Scientist: This site on a Weissella capsid protein mixes greasy side chains with exposed loop backbone and acidic groups, so an antibody Fv has to cover nonpolar surface while satisfying its polar neighbors.

The target is: MDLLNQLAKKVNQLDLSEPLTKSNINADYKFGIYTLPGSKIVEEDMAGNQEKLIPIEIAYRSNDYTKATNMLTQVSDMLNNLSQLDTDESYSFNRLDIEPQPYATGLMINDEGVFLLDFSVTITTKKERVYD

The starting Fv is: VH: QVQLVQSGAEVKKPGSSVKVSCKASGGSFSRSMYHWVRQAPGQGLEWMGGIILFWGIIDYNQRFKGRVTITADESTSTAYMELSSLRSEDTAVYYCARGDEKTKNLSVPAYWGQGTLVTVSS VL: DIVMTQTPLSLSVTPGQPASISCRSSQSLLFGDGFTFLHWYLQKPGQSPQLLIYFASNRDSGVPDRFSGSGSGTDFTLKISRVEAEDVGVYYCMQSRKIPPTFGQGTKLEIK

Predicted structure:
């Protein structure tokens, strides 16, 4: 399932000053996207198609408060208007829900602040075929 | 409710080490920053270091360089602070504290343990 | 390290009267447009510290509204509009703008 890769592609089409990667942030990586704990099945039909809610976080580390909040607001605005997403066909994209707005955490890494954008994506998956 | 329960008081000899535990209940253990702060008798508060497992961050106060080791065990929701090469001036109450997820205040010490008295005497 | 200087170091207040505690930092605690890494704690006799105010002016959950914080940059004030007997203890300011976080010396508040 390539959900994070496709989301990162969309964010990187904004041509921001730093590329978003599918990684956690740390001392070396400043701009990352990853899933959070708490994925859940919200519905399942009789054919075994499952609607799943996947919580996702984008993190940015910066010493420039205004730049960081502006970048994540641009990302938030794009994601809020996202109506479709390419997939590897292991799932379909249903919707993306983005609340609350980007925020500073008060955490400092190497004297840089950590800024977060939290959202969820709802997808539909098909049950795996057993005989493959 | 977030609660932090620390290990009991210890009496140590100079040159030895002490390891204080801080067991957390409530909230997300890996996403919260855990701080260690000490208070010598009749004195103010001194930050020793902190850990946040989710981002793989451990920070130390350079004043304790090489003497403090901070670790955490996610499976038991327990943070640890070990202070080595103990001196009489290390006699203090040692506190653990953690951030508050509900206020998006992940790194500001909001919940405090009861404190652990470490007495260093010969 | 950022040095935090509190004044006064001790304070005797008649119940019902206001109190004011100042905290000054050796460097600006500002990050961005008004995001300020200054916090206030109360340590009551025999207890652990408790958070009162975070980011200069926000009251922590459950803190009475007679407590208020203000200031920016390097000069900060904690005010108690009407001191009560339960407010006795030592008040600390703390900065978390730079590693290591540092505390003021403390202000002991007593009831007359």
């Amino acid at each position: 399932m390539d959900l994070l890769n496709q989301l990162a592609k969309k964010v990187n089409q904004l041509d921001l000053s730093e590329p978003l990667t599918k990684s956690n942030i740390n001392a070396d990586y400043k701009f990352g996207i990853y899933t959070l704990p708490g994925s859940k099945i919200v519905e399942e039909d009789m054919a075994g198609n499952q609607e799943k809610l996947i919580p996702i976080e984008i993190a940015y580390r910066s010493n420039d408060y205004t730049k960081a909040t502006n970048m994540l607001t641009q990302v938030s605005d794009m994601l809020n208007n996202l109506s479709q997403l390419d997939t590897d066909e292991s799932y379909s994209f249903n919707r993306l829900d983005i609340e609350p707005q980007p925020y500073a955490t008060g955490l400092m890494i190497n004297d840089e602040g950590v800024f977060l954008l939290d959202f969820s994506v709802t997808i539909t998956t098909k049950k795996e075929r057993v005989y493959d | 409710q977030v609660q932090l329960v620390q290990s009991g008081a210890e009496v140590k000899k100079p040159g030895s080490s002490v390891k204080v535990s801080c067991k957390a209940s409530g909230g997300s253990f890996s996403r919260s920053m855990y701080h260690w702060v000490r208070q010598a008798p009749g004195q103010g508060l001194e930050w020793m270091g902190g850990i946040i497992l989710f981002w793989g961050i451990i920070d130390y106060n350079q004043r304790f360089k090489g003497r403090v080791t901070i670790t955490a065990d996610e499976s038991t929701s327990t943070a640890y602070m070990e202070l080595s090469s103990l001196r009489s001036e290390d006699t203090a109450v040692y506190y653990c504290a953690r951030g508050d997820e509900k206020t998006k205040n992940l790194s500001v010490p909001a919940y405090w343990g009861q404190g652990t008295l470490v007495t260093v005497s010969s | 390290d950022i040095v935090m200087t509190q004044t006064p170091l001790s304070l005797s207040v008649t119940p019902g009267q206001p109190a004011s505690i100042s905290c000054r930092s050796s460097q600006s605690l500002l990050f961005g447009d008004g995001f300020t890494f200054l916090h206030w704690y109360l340590q009551k006799p025999g207890q652990s510290p408790q958070l009162l105010i975070y980011f200069a002016s926000n009251r922590d959950s459950g803190v009475p509204d007679r407590f208020s914080g203000s200031g920016s940059g390097t000069d900060f004030t904690l005010k108690i509009s009407r001191v009560e007997a339960e407010d006795v203890g030592v008040y600390y300011c703390m900065q978390s703008r730079k590693i290591p976080p540092t505390f003021g010396q403390g202000t002991k508040l007593e009831i007359k």

Colleague: All structures and binding outcomes here are computed, with no experiment behind them. H: and L: mark the binder's heavy and light chains, each numbered sequentially; unprefixed residues belong to the target. Each design is compared with the reference, the best so far.

Scientist: What does H:Lys104→Arg do in CDR-H3?

Colleague: Predicted binding is about the same, so the reference stays. Lysine rests against Tyr103, whereas arginine keeps the charge but only grazes Thr105. L:Phe35 also loses contact with Tyr65.

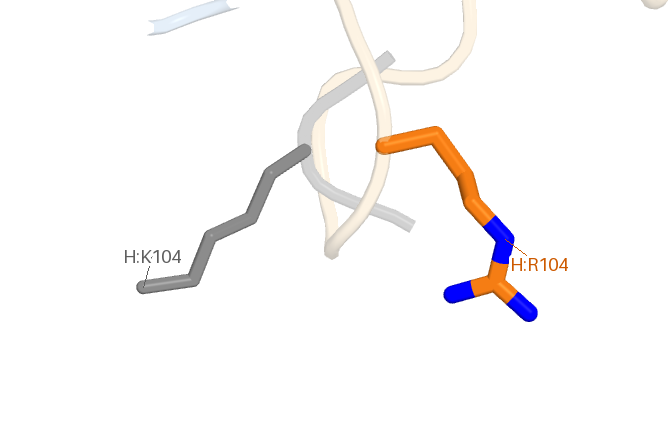
H:Lys104→Arg, with the old binder overlaid on the new pose, shows the old side chain in gray and the new in orange; target residues, blue elsewhere, are too distant to appear. Here and below, any dashes link polar atoms that lie close in one sampled model; the discussion ignores those that don't recur across predictions.

Scientist: And next door, H:Asn105→Thr?

Colleague: It is predicted to be harmless, but is not kept. Both small polar side chains merely brush Thr105.

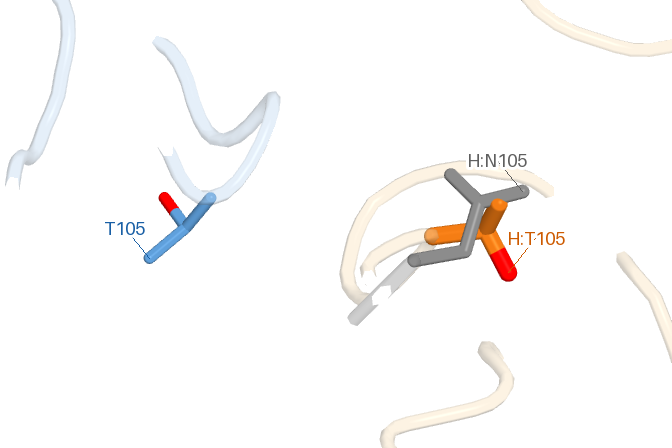
H:Asn105→Thr is shown beside Thr105.

Scientist: What about L:Arg97→Ile in CDR-L3?

Colleague: It scores level with the reference and is set aside. Arginine only skims Met108 and Asp111 here, and isoleucine skims Met108, so little seems at stake.

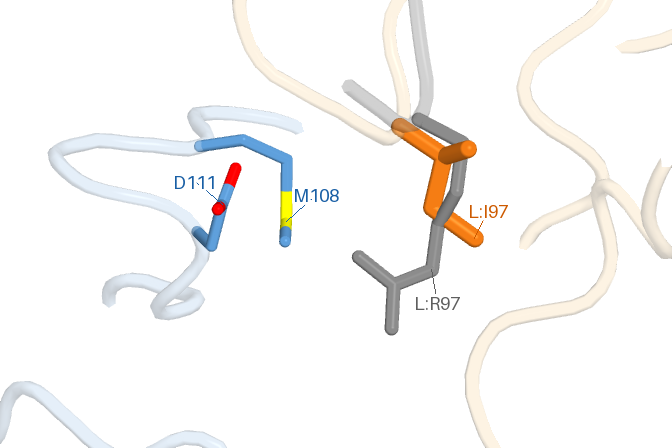
L:Arg97→Ile appears with Met108 and Asp111.

Scientist: How does H:Ser107→Gly fare in CDR-H3?

Colleague: Predicted binding is stronger, making this the reference. Serine hydrogen-bonds to the backbone of Gly106 and Leu107, while glycine hardly meets that loop. However, H:Met33 and H:Ile52 now pack against Leu107, and H:Lys104 forms a salt bridge with Glu99. Removing the side chain may let the interface resettle, outweighing contacts lost by H:Trp55 and L:Phe35.

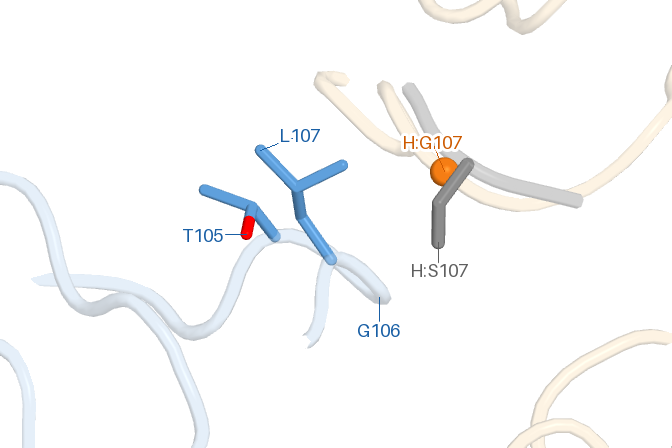
H:Ser107→Gly is drawn with Thr105, Gly106 and Leu107.

Scientist: What of H:Lys104→Arg + H:Val108→Thr + L:Phe35→Leu + L:Phe37→Leu, across CDR-H3 and CDR-L1?

Colleague: This design scores above the reference and replaces it. H:Arg104 trades the Glu99 salt bridge for packing against Pro100, retaining Tyr103. H:Thr108 gives up valine's faint touch on Gly106. L:Leu35 keeps Tyr65 but loses Ala104, and L:Leu37 still covers Gly106 and Met108, so neither ring appears essential. No single change can take the credit.

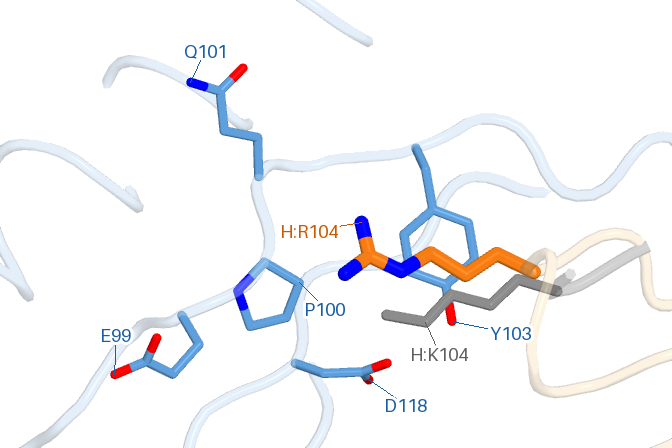
H:Lys104→Arg is shown among Glu99, Pro100, Gln101, Tyr103 and Asp118.

Scientist: Does L:Asp33→Asn in CDR-L1 matter?

Colleague: Predicted binding hardly moves, and aspartate stays. It lies at the fringe of Tyr65 and Thr66, and the neutral amide makes no lasting contact.

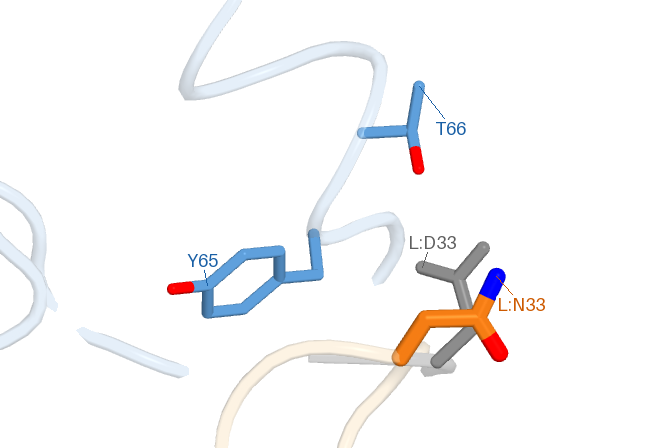
L:Asp33→Asn appears with Tyr65 and Thr66.

Scientist: And L:Leu35→Ile in the same loop?

Colleague: The design scores alongside the reference, which stands. Either isomer lies against Tyr65, suggesting that the branching matters little.

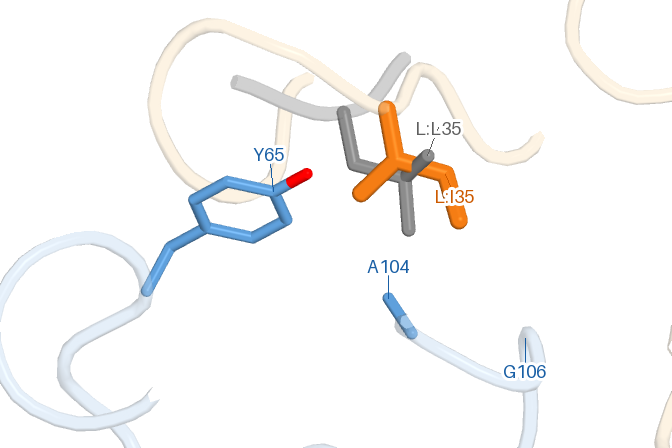
L:Leu35→Ile is drawn with Tyr65, Ala104 and Gly106.

Scientist: What happens with H:Arg104→Thr + L:Arg97→Lys?

Colleague: Predicted binding is weaker, so both arginines remain. Threonine keeps Tyr103 but loses Pro100. In this reference L:Arg97 forms a salt bridge with Asp111, which lysine fails to keep despite its charge. That bridge is absent from the starting design, which may explain why isoleucine is tolerated there, but either change could be responsible here.

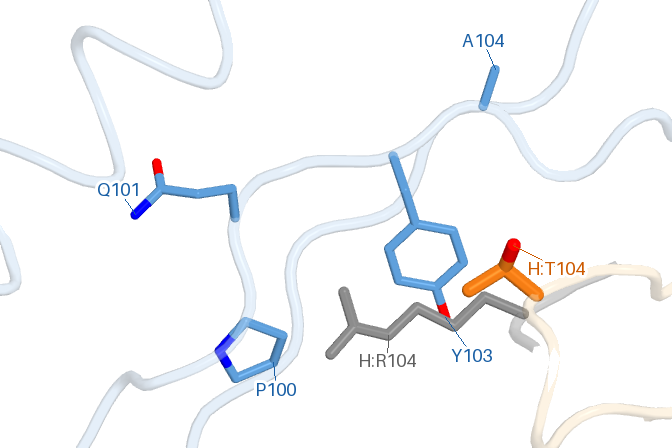
H:Arg104→Thr is shown with Pro100, Gln101, Tyr103 and Ala104.

Scientist: Consider H:Arg31→His + H:Phe54→Asn + H:Gly107→Tyr + L:Leu35→Tyr, spanning the heavy CDRs and CDR-L1.

Colleague: It scores far below the reference and is dropped. Histidine reduces the Glu57 salt bridge to a hydrogen bond, and asparagine loses the ring's packing against Asn24 and Tyr34. H:Tyr107 gains contact with Thr105 and Leu107, and L:Tyr35 bonds to the backbone of Ala104 and Gly106. Yet H:Met33 leaves Leu107, and H:Leu106 loses its backbone pairing with Thr105. Bulk replacing glycine may displace the loop, though this design cannot isolate that.

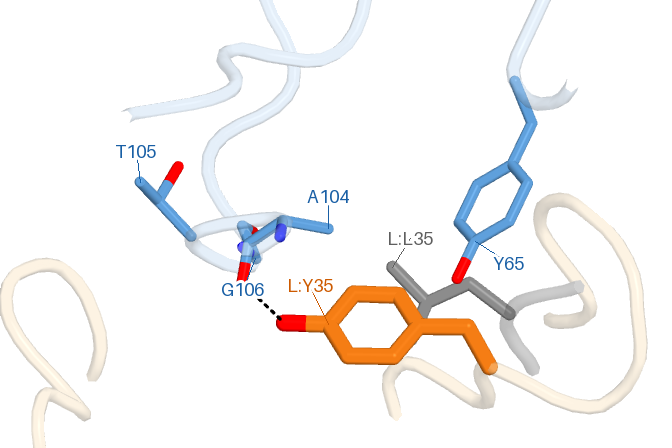
L:Leu35→Tyr appears with Tyr65, Ala104, Thr105 and Gly106.

Scientist: What about H:Ser28→Thr + H:Ile52→Leu, in CDR-H1 and CDR-H2?

Colleague: The pair is predicted to be helpful and joins the reference. Neither serine nor threonine holds a target contact, while leucine, like isoleucine, sits against Leu107. H:Trp55 regains a hydrogen bond to Asn24 that the previous reference lacks. Subtle repacking around H:Leu52 is plausible, but the two changes are not separated.

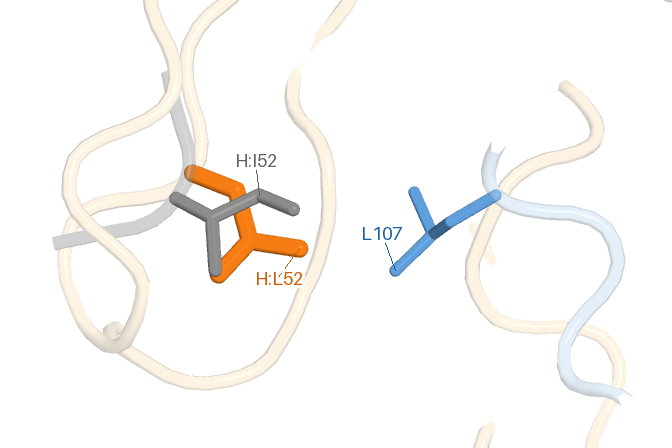
H:Ile52→Leu is shown beside Leu107.

Scientist: How does L:Leu37→Val do in CDR-L1?

Colleague: Predicted binding weakens, so leucine stays. It covers Gly106 and Met108, whereas valine scarcely reaches Met108, and the bridge from L:Arg97 to Asp111 also disappears. Valine is probably too short.

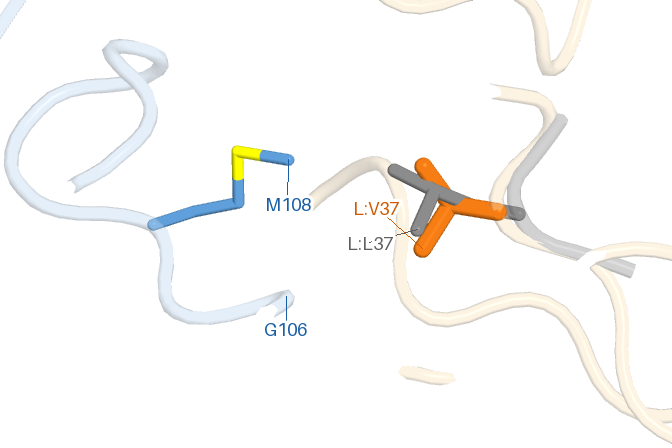
L:Leu37→Val is drawn with Gly106 and Met108.

Scientist: And H:Leu52→Tyr + H:Phe54→Arg + H:Leu106→His + L:Phe31→Tyr, in CDR-H2, CDR-H3 and CDR-L1?

Colleague: Together they are predicted to be harmful, and none is kept. Most contacts survive, and L:Tyr31 even adds hydrogen bonds to the backbone of Ser62 and Gly113. But H:His106 lacks leucine's contact with Leu107, and H:Trp55 loses its Asn24 bond. Burying more polar groups may cost more than the new bonds repay.

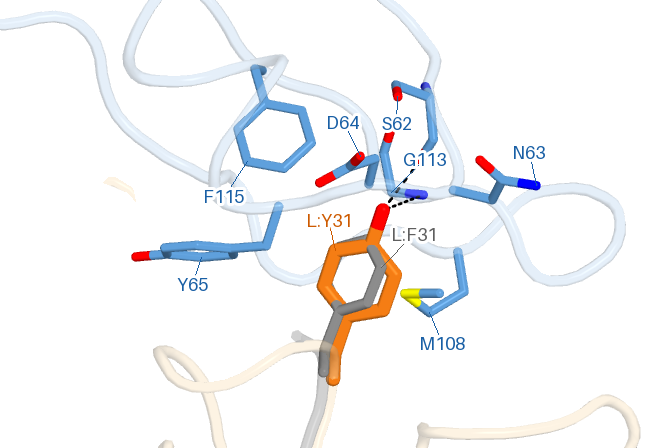
L:Phe31→Tyr is shown with neighbors including Ser62, Tyr65, Gly113 and Phe115.

Scientist: What does H:Phe54→Tyr do alone?

Colleague: It scores below the reference, so phenylalanine remains. Tyrosine keeps the backbone bond to Asn24 and the Tyr34 contact, adding packing against Leu36 and a bond to the Thr35 backbone. However, it no longer packs against Asn24, and the bond from H:Trp55 to Asn24 goes. Accommodating the hydroxyl may shift CDR-H2 unfavorably.

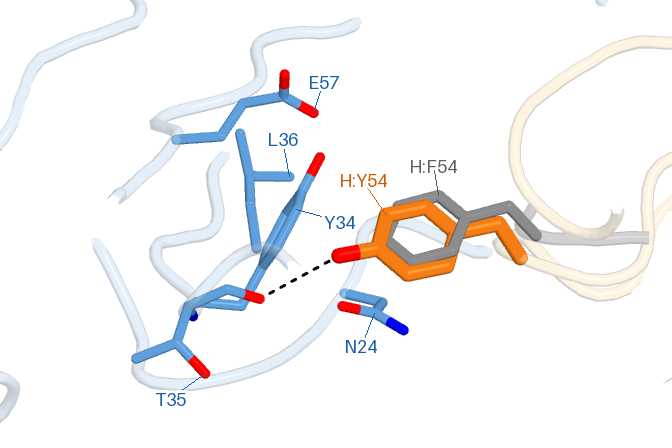
H:Phe54→Tyr appears with Asn24, Tyr34, Thr35, Leu36 and Glu57.

Scientist: And L:Ser96→Thr in CDR-L3?

Colleague: Predicted binding is essentially unchanged, as is the reference. With or without the extra methyl, this residue only brushes Met108.

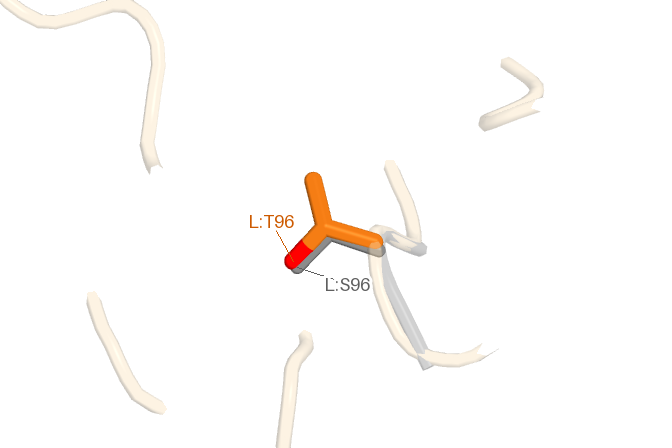
L:Ser96→Thr is shown with no target residue near enough to draw.

Scientist: What comes of H:Trp55→Phe + H:Asp59→Asn + L:Phe31→Trp + L:Gly34→Glu, in CDR-H2 and CDR-L1?

Colleague: Weaker binding is predicted, and the reference holds. H:Phe55 lacks the indole nitrogen, and both the Asn24 bond and the Leu116 contact vanish. H:Asn59, like aspartate, just grazes Met108. L:Trp31 loses Asn63, while L:Glu34 settles against Tyr65. The Asp111 salt bridge also breaks, leaving several possible causes.

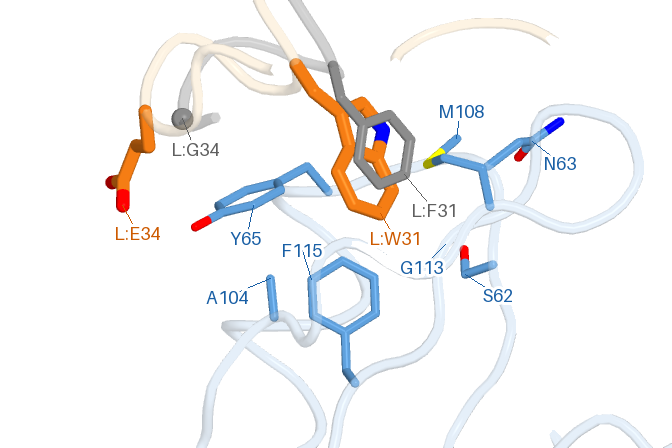
L:Phe31→Trp + L:Gly34→Glu is drawn with neighbors including Asn63, Tyr65, Met108 and Phe115.

Scientist: How about L:Phe31→Thr?

Colleague: Predicted binding is much weaker, and the change is discarded. Phenylalanine nestles among Asn63, Tyr65, Met108, Gly113 and Phe115. Threonine retains only Tyr65, probably leaving a largely nonpolar pocket unfilled.

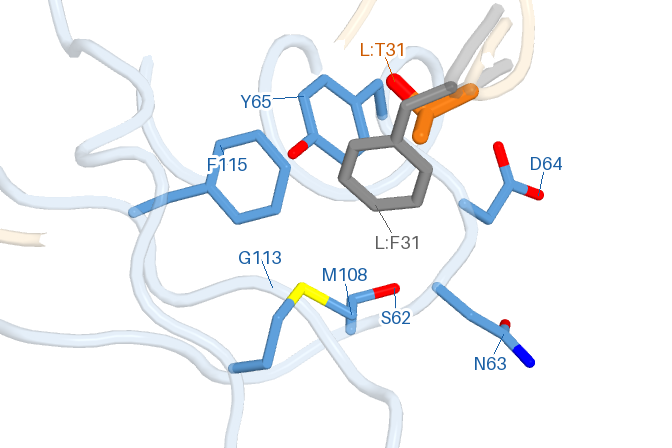
L:Phe31→Thr is shown with neighbors including Asn63, Tyr65, Met108, Gly113 and Phe115.

Scientist: Which design is best overall?

Colleague: The one carrying H:Ser28→Thr + H:Ile52→Leu + H:Lys104→Arg + H:Ser107→Gly + H:Val108→Thr + L:Phe35→Leu + L:Phe37→Leu. It scores far above the start, with moderate confidence in its predicted interface.

Its sequence is: VH: QVQLVQSGAEVKKPGSSVKVSCKASGGTFSRSMYHWVRQAPGQGLEWMGGILLFWGIIDYNQRFKGRVTITADESTSTAYMELSSLRSEDTAVYYCARGDEKTRNLGTPAYWGQGTLVTVSS VL: DIVMTQTPLSLSVTPGQPASISCRSSQSLLFGDGLTLLHWYLQKPGQSPQLLIYFASNRDSGVPDRFSGSGSGTDFTLKISRVEAEDVGVYYCMQSRKIPPTFGQGTKLEIK

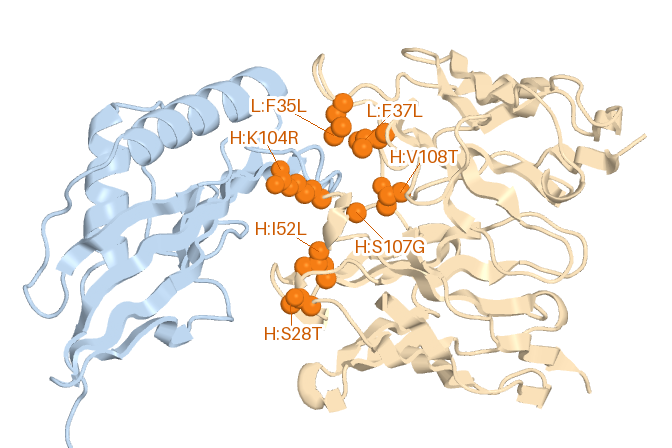
The whole final complex shows the target in pale blue, the binder in pale orange and side chains differing from the start as orange spheres.

Scientist: So what does this target want from a binder?

Colleague: The predictions favor nonpolar cover around Leu107 and Met108. H:Met33, H:Leu52, H:Trp55 and H:Leu106 surround Leu107, with H:Phe54 against nearby Tyr34. On the light chain, they favor an aromatic ring at L:Phe31, enough reach at L:Leu37, and leucine or isoleucine against Tyr65.

Polar anchors frame this packing: H:Phe54 and H:Trp55 bond to Asn24, H:Leu106 pairs with the Thr105 backbone, H:Arg31 meets Glu57, and L:Arg97 and L:Lys98 meet Asp111.

The predictions argue against shrinking L:Phe31 or L:Leu37, adding a hydroxyl to H:Phe54 and, less certainly, putting bulk at H:Gly107. Conservative changes at the fringe do little, and extra hydrogen bonds do not reliably help when existing contacts are lost.